The target is a non-specific lipid-transfer protein-like protein from mango, Mangifera indica.

Target sequence: MNRLIGLLTILAFLTRPALTAPSCSTVKQQLVPCLGFIKDITDRPSDSCCSGTKEIGDQTKTQGDRQAICECLKNILAVAGTYDKNRIPQIPKTCGVPISLPPIDSSTDCSEAITEYVF

The site is largely helical. It includes a hydrophobic stretch from L7 to L14, a patch around V32, L35, I76, V79 and A80, and a loop carrying I41 and T42. R3, K28 and K39 add positive charge.

The starting design is a 92-residue minibinder that meets this site with two helices: SEEEQERIERELIETYYKLVLTKLAFNDLKNLLEQALELLRNMEPSEENEEMKEDVRELIRIIKAIMKILETIIKTLEVKVRAMREERKRNN

Structure prediction before any mutation:
């Protein structure tokens, strides 16, 4: 089945730049449980939301990591519908995770906004 | 009842998670489709490239088929979310 090998090679070539951003596959799975809180369905972040936030914080080491995560969050939130962006910074505080998140929306400049929160 | 309201809330959250994850998967496939189409357009017509172009065309067919399935799932989940949201408002 040379077609299977050919398809896998093409997929590897095409997906390499997209998959080099650690920003989305892990972020999607770890932070989607936070959407109930961000959309005002619940009053507090769930235990799953807090665990995912901790995992993301542990994996965020560089400015490049922070920017990639910010871009992925913008993509997730673009399909989330209406939400309260001011609940986003509350998640790490409520979960006891020592990271800082801005209120993220479509206008957020991930190259500059994340730099500000390193201070 | 409080038990019924908690069940509706839990089901709404779970359905919404599925909806968001399905939309994200659809967008990923749309981007992959666009890259595959661009790759096909940029390959020179030659006998050496023809086998690879056929493989890219097959990948495009597979991606489009999966995207159609995801569109149907998205529509179904959107209907469920809307119905659950209306039920929650009435039980407020």

Every structure and binding effect described here is computed rather than measured. Each variant adds binder mutations to the incumbent, the best design so far.

We begin with E9Q/Y17E in the first helix. E9 grazes target I41 and T42, while Y17 lies against target V32 and P33 and hydrogen-bonds to the P33 backbone. The predicted interface is far better, and this variant becomes the incumbent. Q9 now rests on target I41, and E17 keeps only V32. Removing a charge beside hydrophobic I41 may help, but neither mutation can be credited alone.

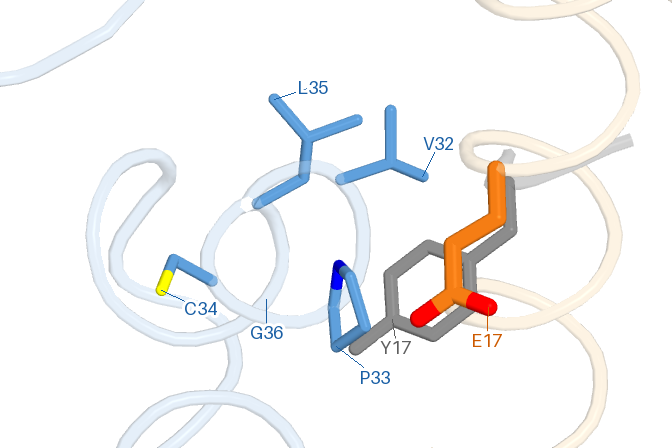
Y17E near target V32 and P33, with the old side chain gray, the new one orange and target residues blue. Each close-up shows one of several predicted models, with close polar atoms joined by dashes; the text counts only contacts that most of the models share.

In the second helix, E51D/E58D shortens two acids: E51 hydrogen-bonds to the backbone of target M1, and E58 touches target L7. Predicted binding is equivalent, so the incumbent stays. D58 forms a salt bridge with target R3 while D51 loses steady contact, changes that may cancel.

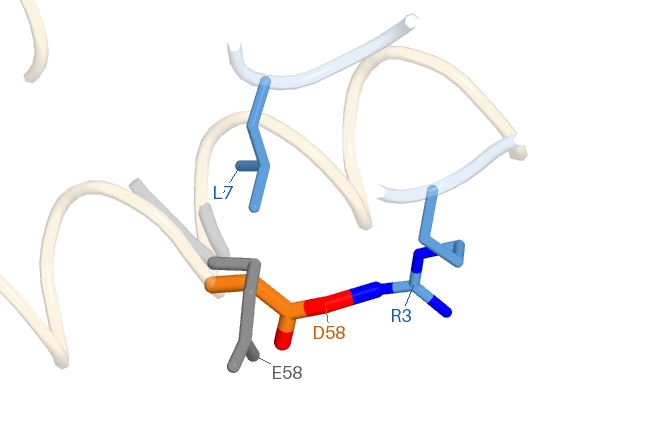
E58D beside target R3 and L7.

E17I/L24V alters E17, on target V32, and L24, which spans target K28, I76 and V79. This variant is expected to bind far more weakly. I17 still meets V32, but V24 reaches only K28. Valine is probably too short to cover the two hydrophobic residues.

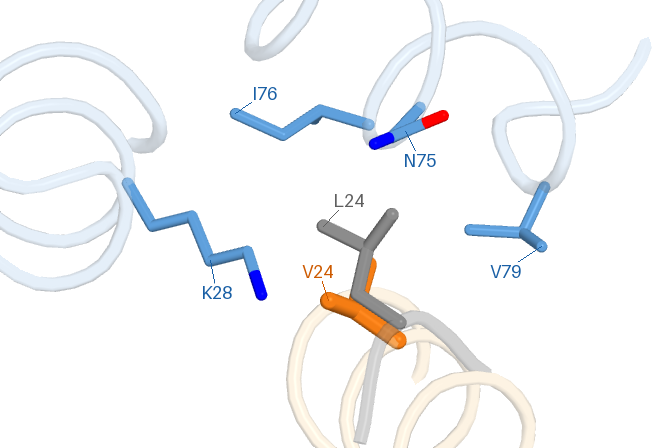
L24V with target K28, I76 and V79.

V20I/L32F enlarges V20, which sits on target L35, V79 and A80, and L32, which covers target L11 and L14. It should come out behind the incumbent in predicted binding. F32 adds target T15, but I20 loses A80, suggesting that the larger residue fits this patch less well.

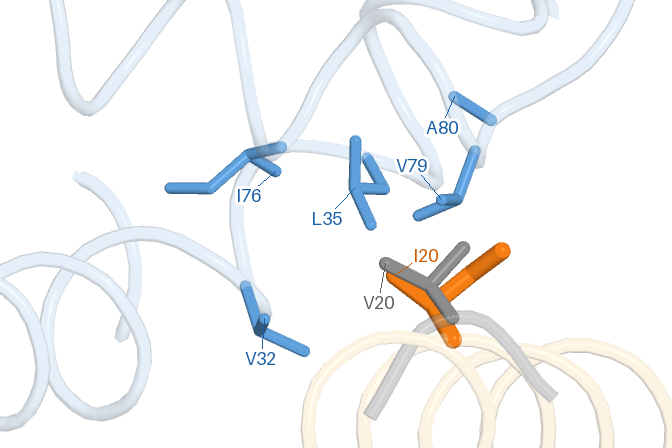
V20I among target L35, V79 and A80.

Y16T/D55L replaces Y16, against target K39 and I41, and D55, salt-bridged to target R3. The pair makes a stronger predicted binder and becomes the incumbent. T16 keeps only K39, whereas L55 lies across target R3, G6, L7 and I10. Covering this mostly nonpolar surface plausibly outweighs an exposed salt bridge, although T16 may also contribute.

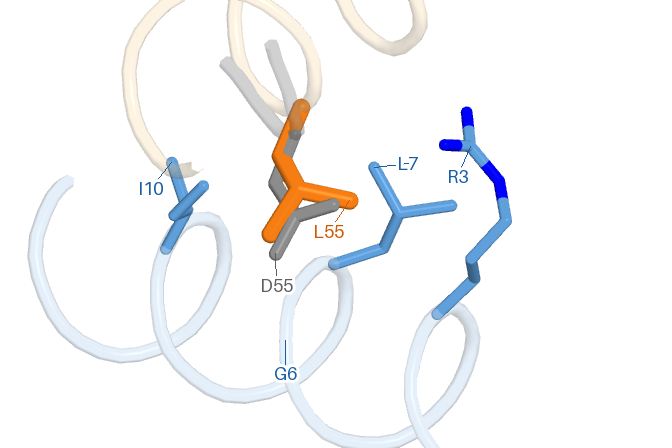
D55L against target R3, G6, L7 and I10.

Q35K/R61E changes Q35, which skims target L14, and R61, which has no steady partner. The modelled interface is about as good as the incumbent's. K35 hydrogen-bonds to the L14 backbone and E61 remains free. A bond at the rim probably gains little, since water competes for it.

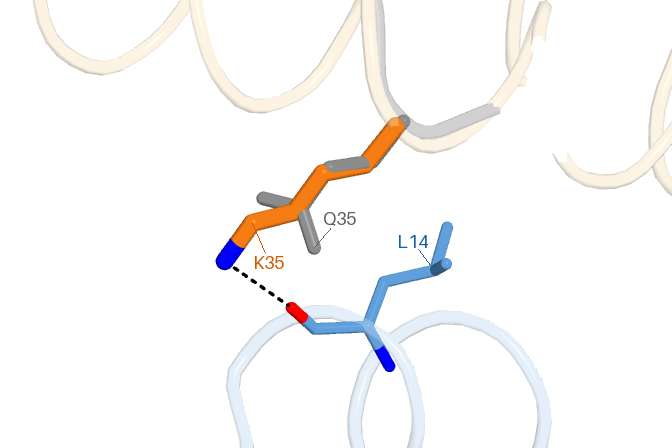
Q35K beside target L14.

L39F/R88F introduces two aromatic rings. L39 lightly touches target I10 and L14, and R88 both leans on target I41 and hydrogen-bonds to its backbone. Computed binding is equivalent. F39 settles on target F13 and L14, and F88 keeps the packing without the bond. Binder Q9 and R85 gain hydrogen bonds to the target backbone, perhaps compensating.

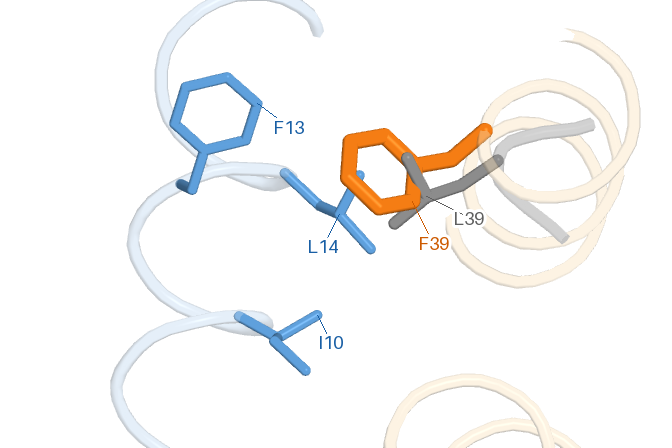
L39F with target I10, F13 and L14.

Q35K/L39F combines two of those mutations, both at residues on the fringe of target L14. Binding is predicted to be on par with the incumbent. F39 contacts L14, but K35 only brushes it, so the earlier hydrogen bond looks unreliable.

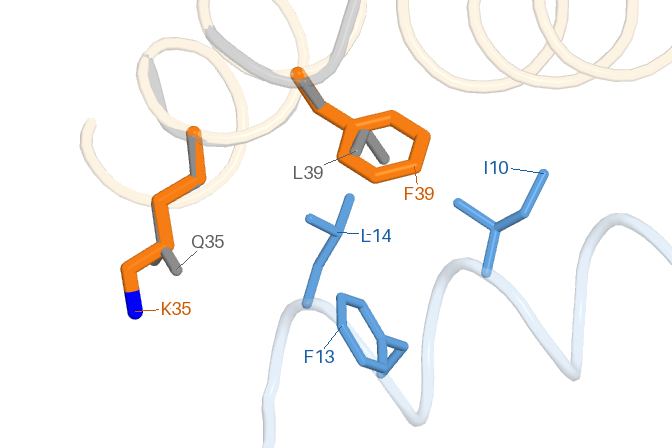
L39F and Q35K near target I10, F13 and L14.

L12S/I13V trims L12, on target I41, and I13, on target I41 and T42. The prediction puts it level with the incumbent. Both smaller residues still reach I41, as does binder T16, and Q9 takes over the backbone hydrogen bond from R88. Neighbors seem able to share this loop contact.

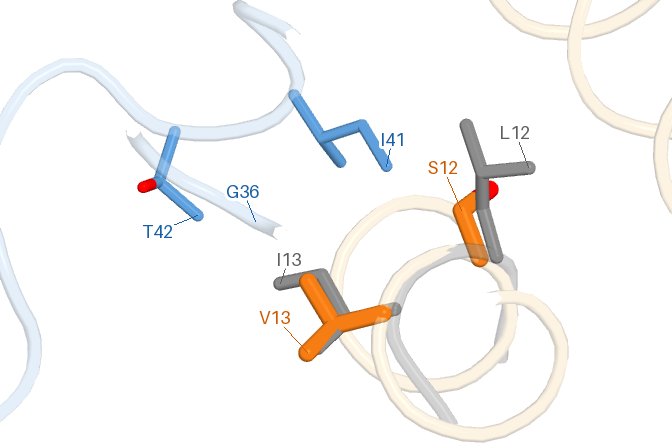
I13V and L12S beside target I41 and T42.

I13V/A36R again shortens I13 at the target loop and replaces A36, which just reaches target L14. The result is an equally good binder by prediction. V13 keeps I41, and R36 finds no steady partner. Binder L32, M52 and L55 each shed a contact without evident cost, which the contacts leave unexplained.

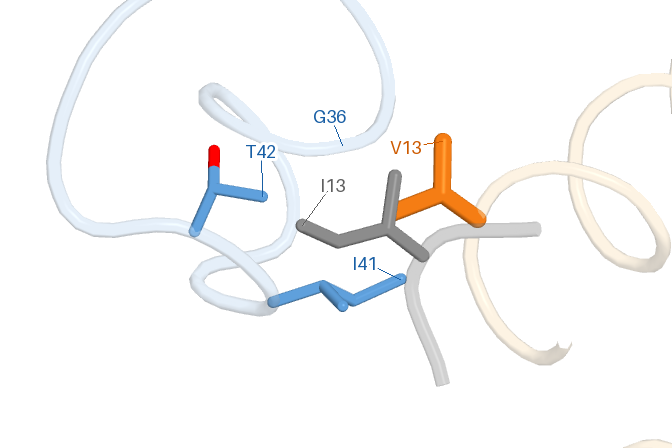
I13V near target I41 and T42.

E51L/E58M makes two acids nonpolar. In this incumbent, E51 has no steady contact and E58 only grazes target R3 and L7. The predicted interface is about equal. Neither new side chain engages the target, so the added hydrophobicity presumably has nothing to bury.

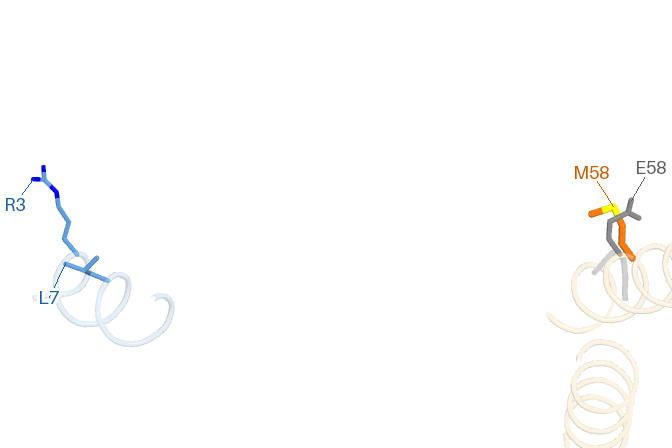
E58M near target R3 and L7.

V20I/L21I changes V20, now on target L35 and A80, and L21, on target V32. Binding is computed to be worse. Both isoleucines keep the same partners, so the contacts offer no explanation. V20I has now appeared in two weaker variants, hinting at a tight fit, though it is never tested alone.

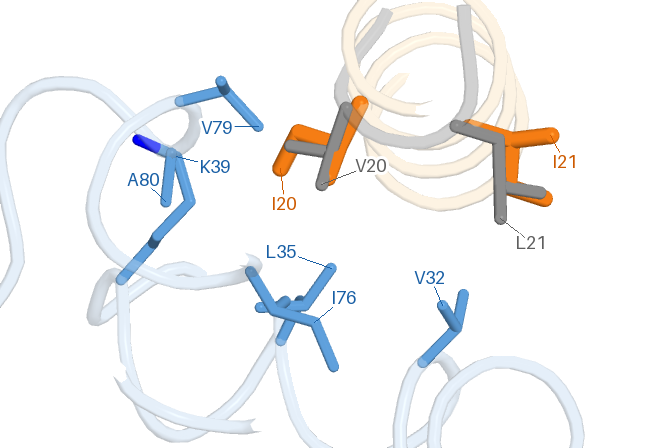
V20I and L21I with target V32, L35 and A80.

L55F/R88F replaces L55, across target R3, G6, L7 and I10, and R88, at target I41. Its predicted binding matches the incumbent's. F55 keeps L7 and I10, F88 stays on I41, and binder Q9 again supplies the backbone hydrogen bond. Either hydrophobic side chain appears adequate at position 55.

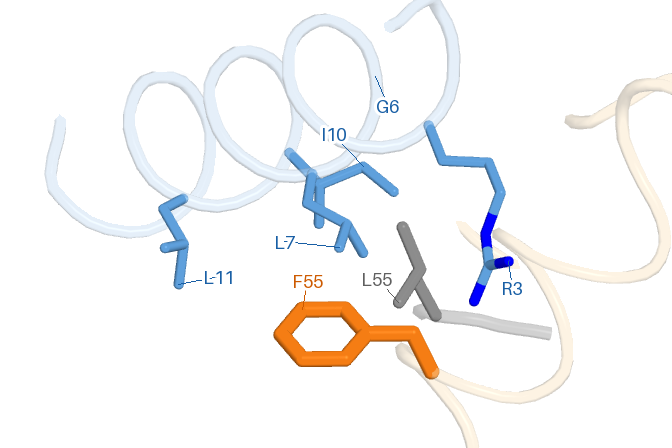
L55F against target L7 and I10.

L12W/K23V alters L12, on target I41, and K23, on target V79. It is expected to fall behind the incumbent. Both partners are retained, leaving the cause unclear. Tryptophan may be too bulky, or valine may cover V79 less well than lysine's long aliphatic stem.

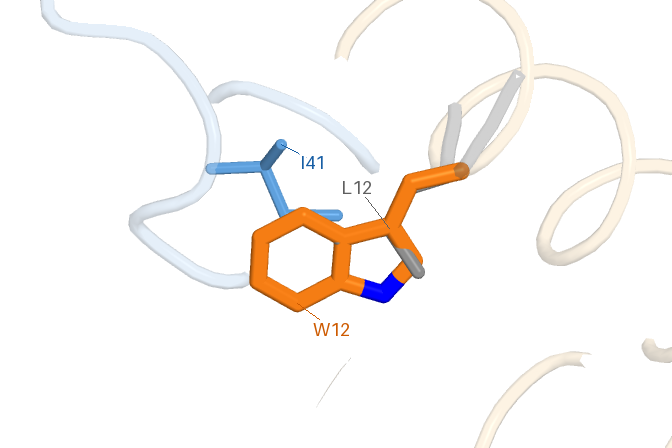
L12W beside target I41.

E17F/Q35N changes E17, against target V32, and Q35, at the edge of target L14. The pair gives a weaker predicted binder. F17 spreads over target V32, P33 and L35, while N35 remains marginal. More contacts need not mean a better fit, and the earlier gain on replacing Y17 also suggests that a ring suits this spot poorly.

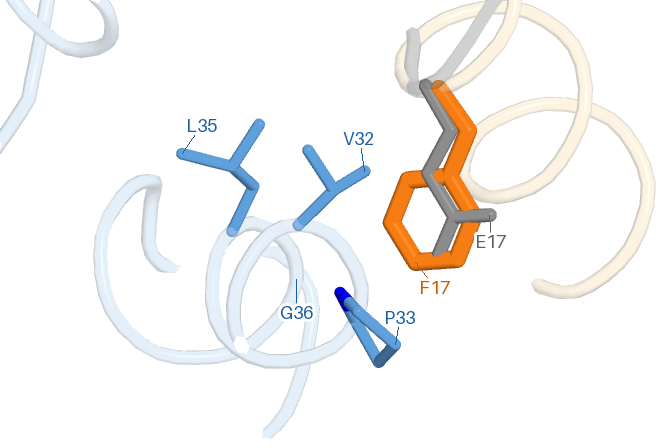
E17F with target V32, P33 and L35.

E17N/V20Y mutates E17, on target V32, and V20, on target L35 and A80. The modelled interface is far worse. N17 shifts to target P33, and Y20 additionally reaches target K39 and V79. Binder I13 loses target I41 and T16 loses K39, suggesting that the bulky tyrosine displaces the helix.

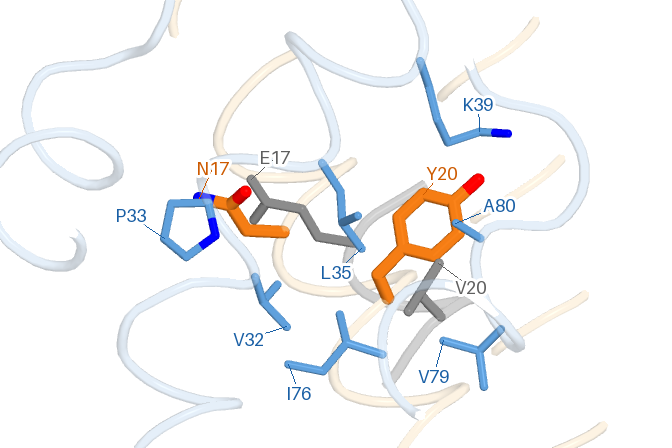
V20Y and E17N among target V32, P33, L35 and A80.

E17R/M52Q reverses the charge of E17, on target V32, and makes M52, on target I10, polar. Computed binding is worse. R17 keeps V32, but Q52 nearly loses I10. Reduced hydrophobic cover could be responsible, as could extra positive charge near a site bearing lysines.

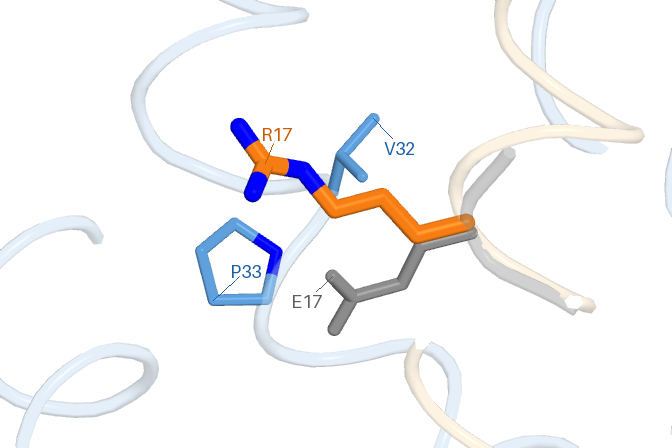
E17R beside target V32 and P33.

E17I/R85E changes E17, on target V32, and R85, which lies near the like charge of target K39. Binding is expected to be on par. I17 keeps V32, and E85 has no steady contact. Unless the two effects cancel, isoleucine is tolerated at 17, pointing to L24V as the likely cause of the large loss with E17I/L24V.

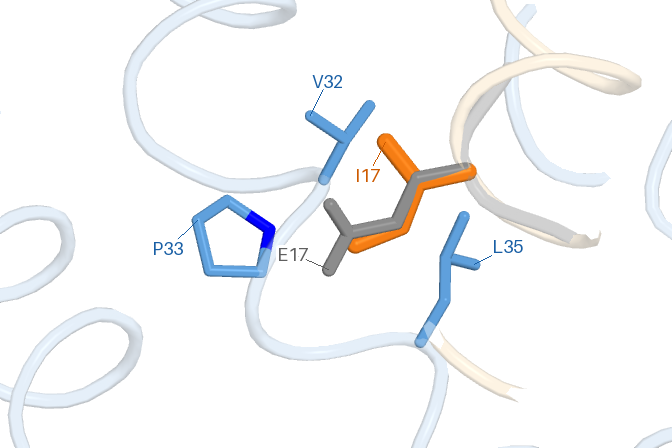
E17I near target V32, P33 and L35.

L39V/L59F alters L39, lightly touching target I10 and L14, and L59, skimming target L7, I10 and L14. It should come out level in predicted binding. V39 stays peripheral, and F59 settles on target I10, L11 and L14. Binder L32 loses L11 and L55 loses L7, so the ring may simply redistribute the packing.

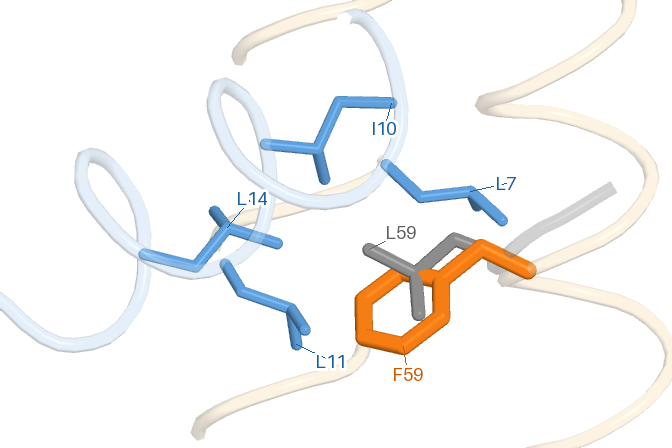
L59F among target I10, L11 and L14.

The best design overall carries E9Q/Y16T/Y17E/D55L. It has a confidently modelled interface and is predicted to bind far better than the start.

Final sequence: SEEEQERIQRELIETTEKLVLTKLAFNDLKNLLEQALELLRNMEPSEENEEMKELVRELIRIIKAIMKILETIIKTLEVKVRAMREERKRNN

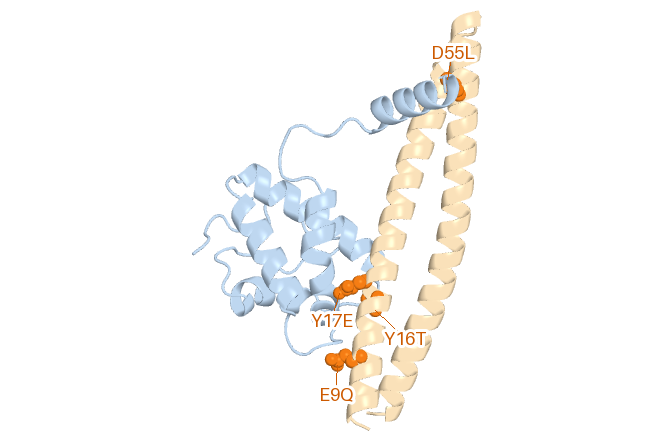
The final complex, with the target pale blue, the binder pale orange and side chains that differ from the start as orange spheres.

Although every mutation was tested with a partner, the predictions favor well-fitted hydrophobic cover of two target surfaces. On the central patch, binder position 20 wants a small residue such as valine against target L35 and A80, and position 24 wants leucine's reach to target I76 and V79. Binder L21 and K23 flank them, while D28 pairs with target K28. Beside target V32, binder position 17 does well with glutamate and seems to accept isoleucine.

Along the target's L7 to L14 stretch, the predictions favor leucine or phenylalanine at binder position 55, supported by L32, M52 and V56. At the target's I41 loop, modest side chains at binder positions 12, 13 and 16 suffice, with Q9 or R88 able to bond to the backbone.

The changes to avoid, going by the weaker predicted variants, are enlarging binder position 20 and shortening 24, and less certainly a large ring at 12 or 17, arginine at 17 or a polar residue at 52. Extra hydrogen bonds and hydrophobic groups at the rim bring no clear predicted gain.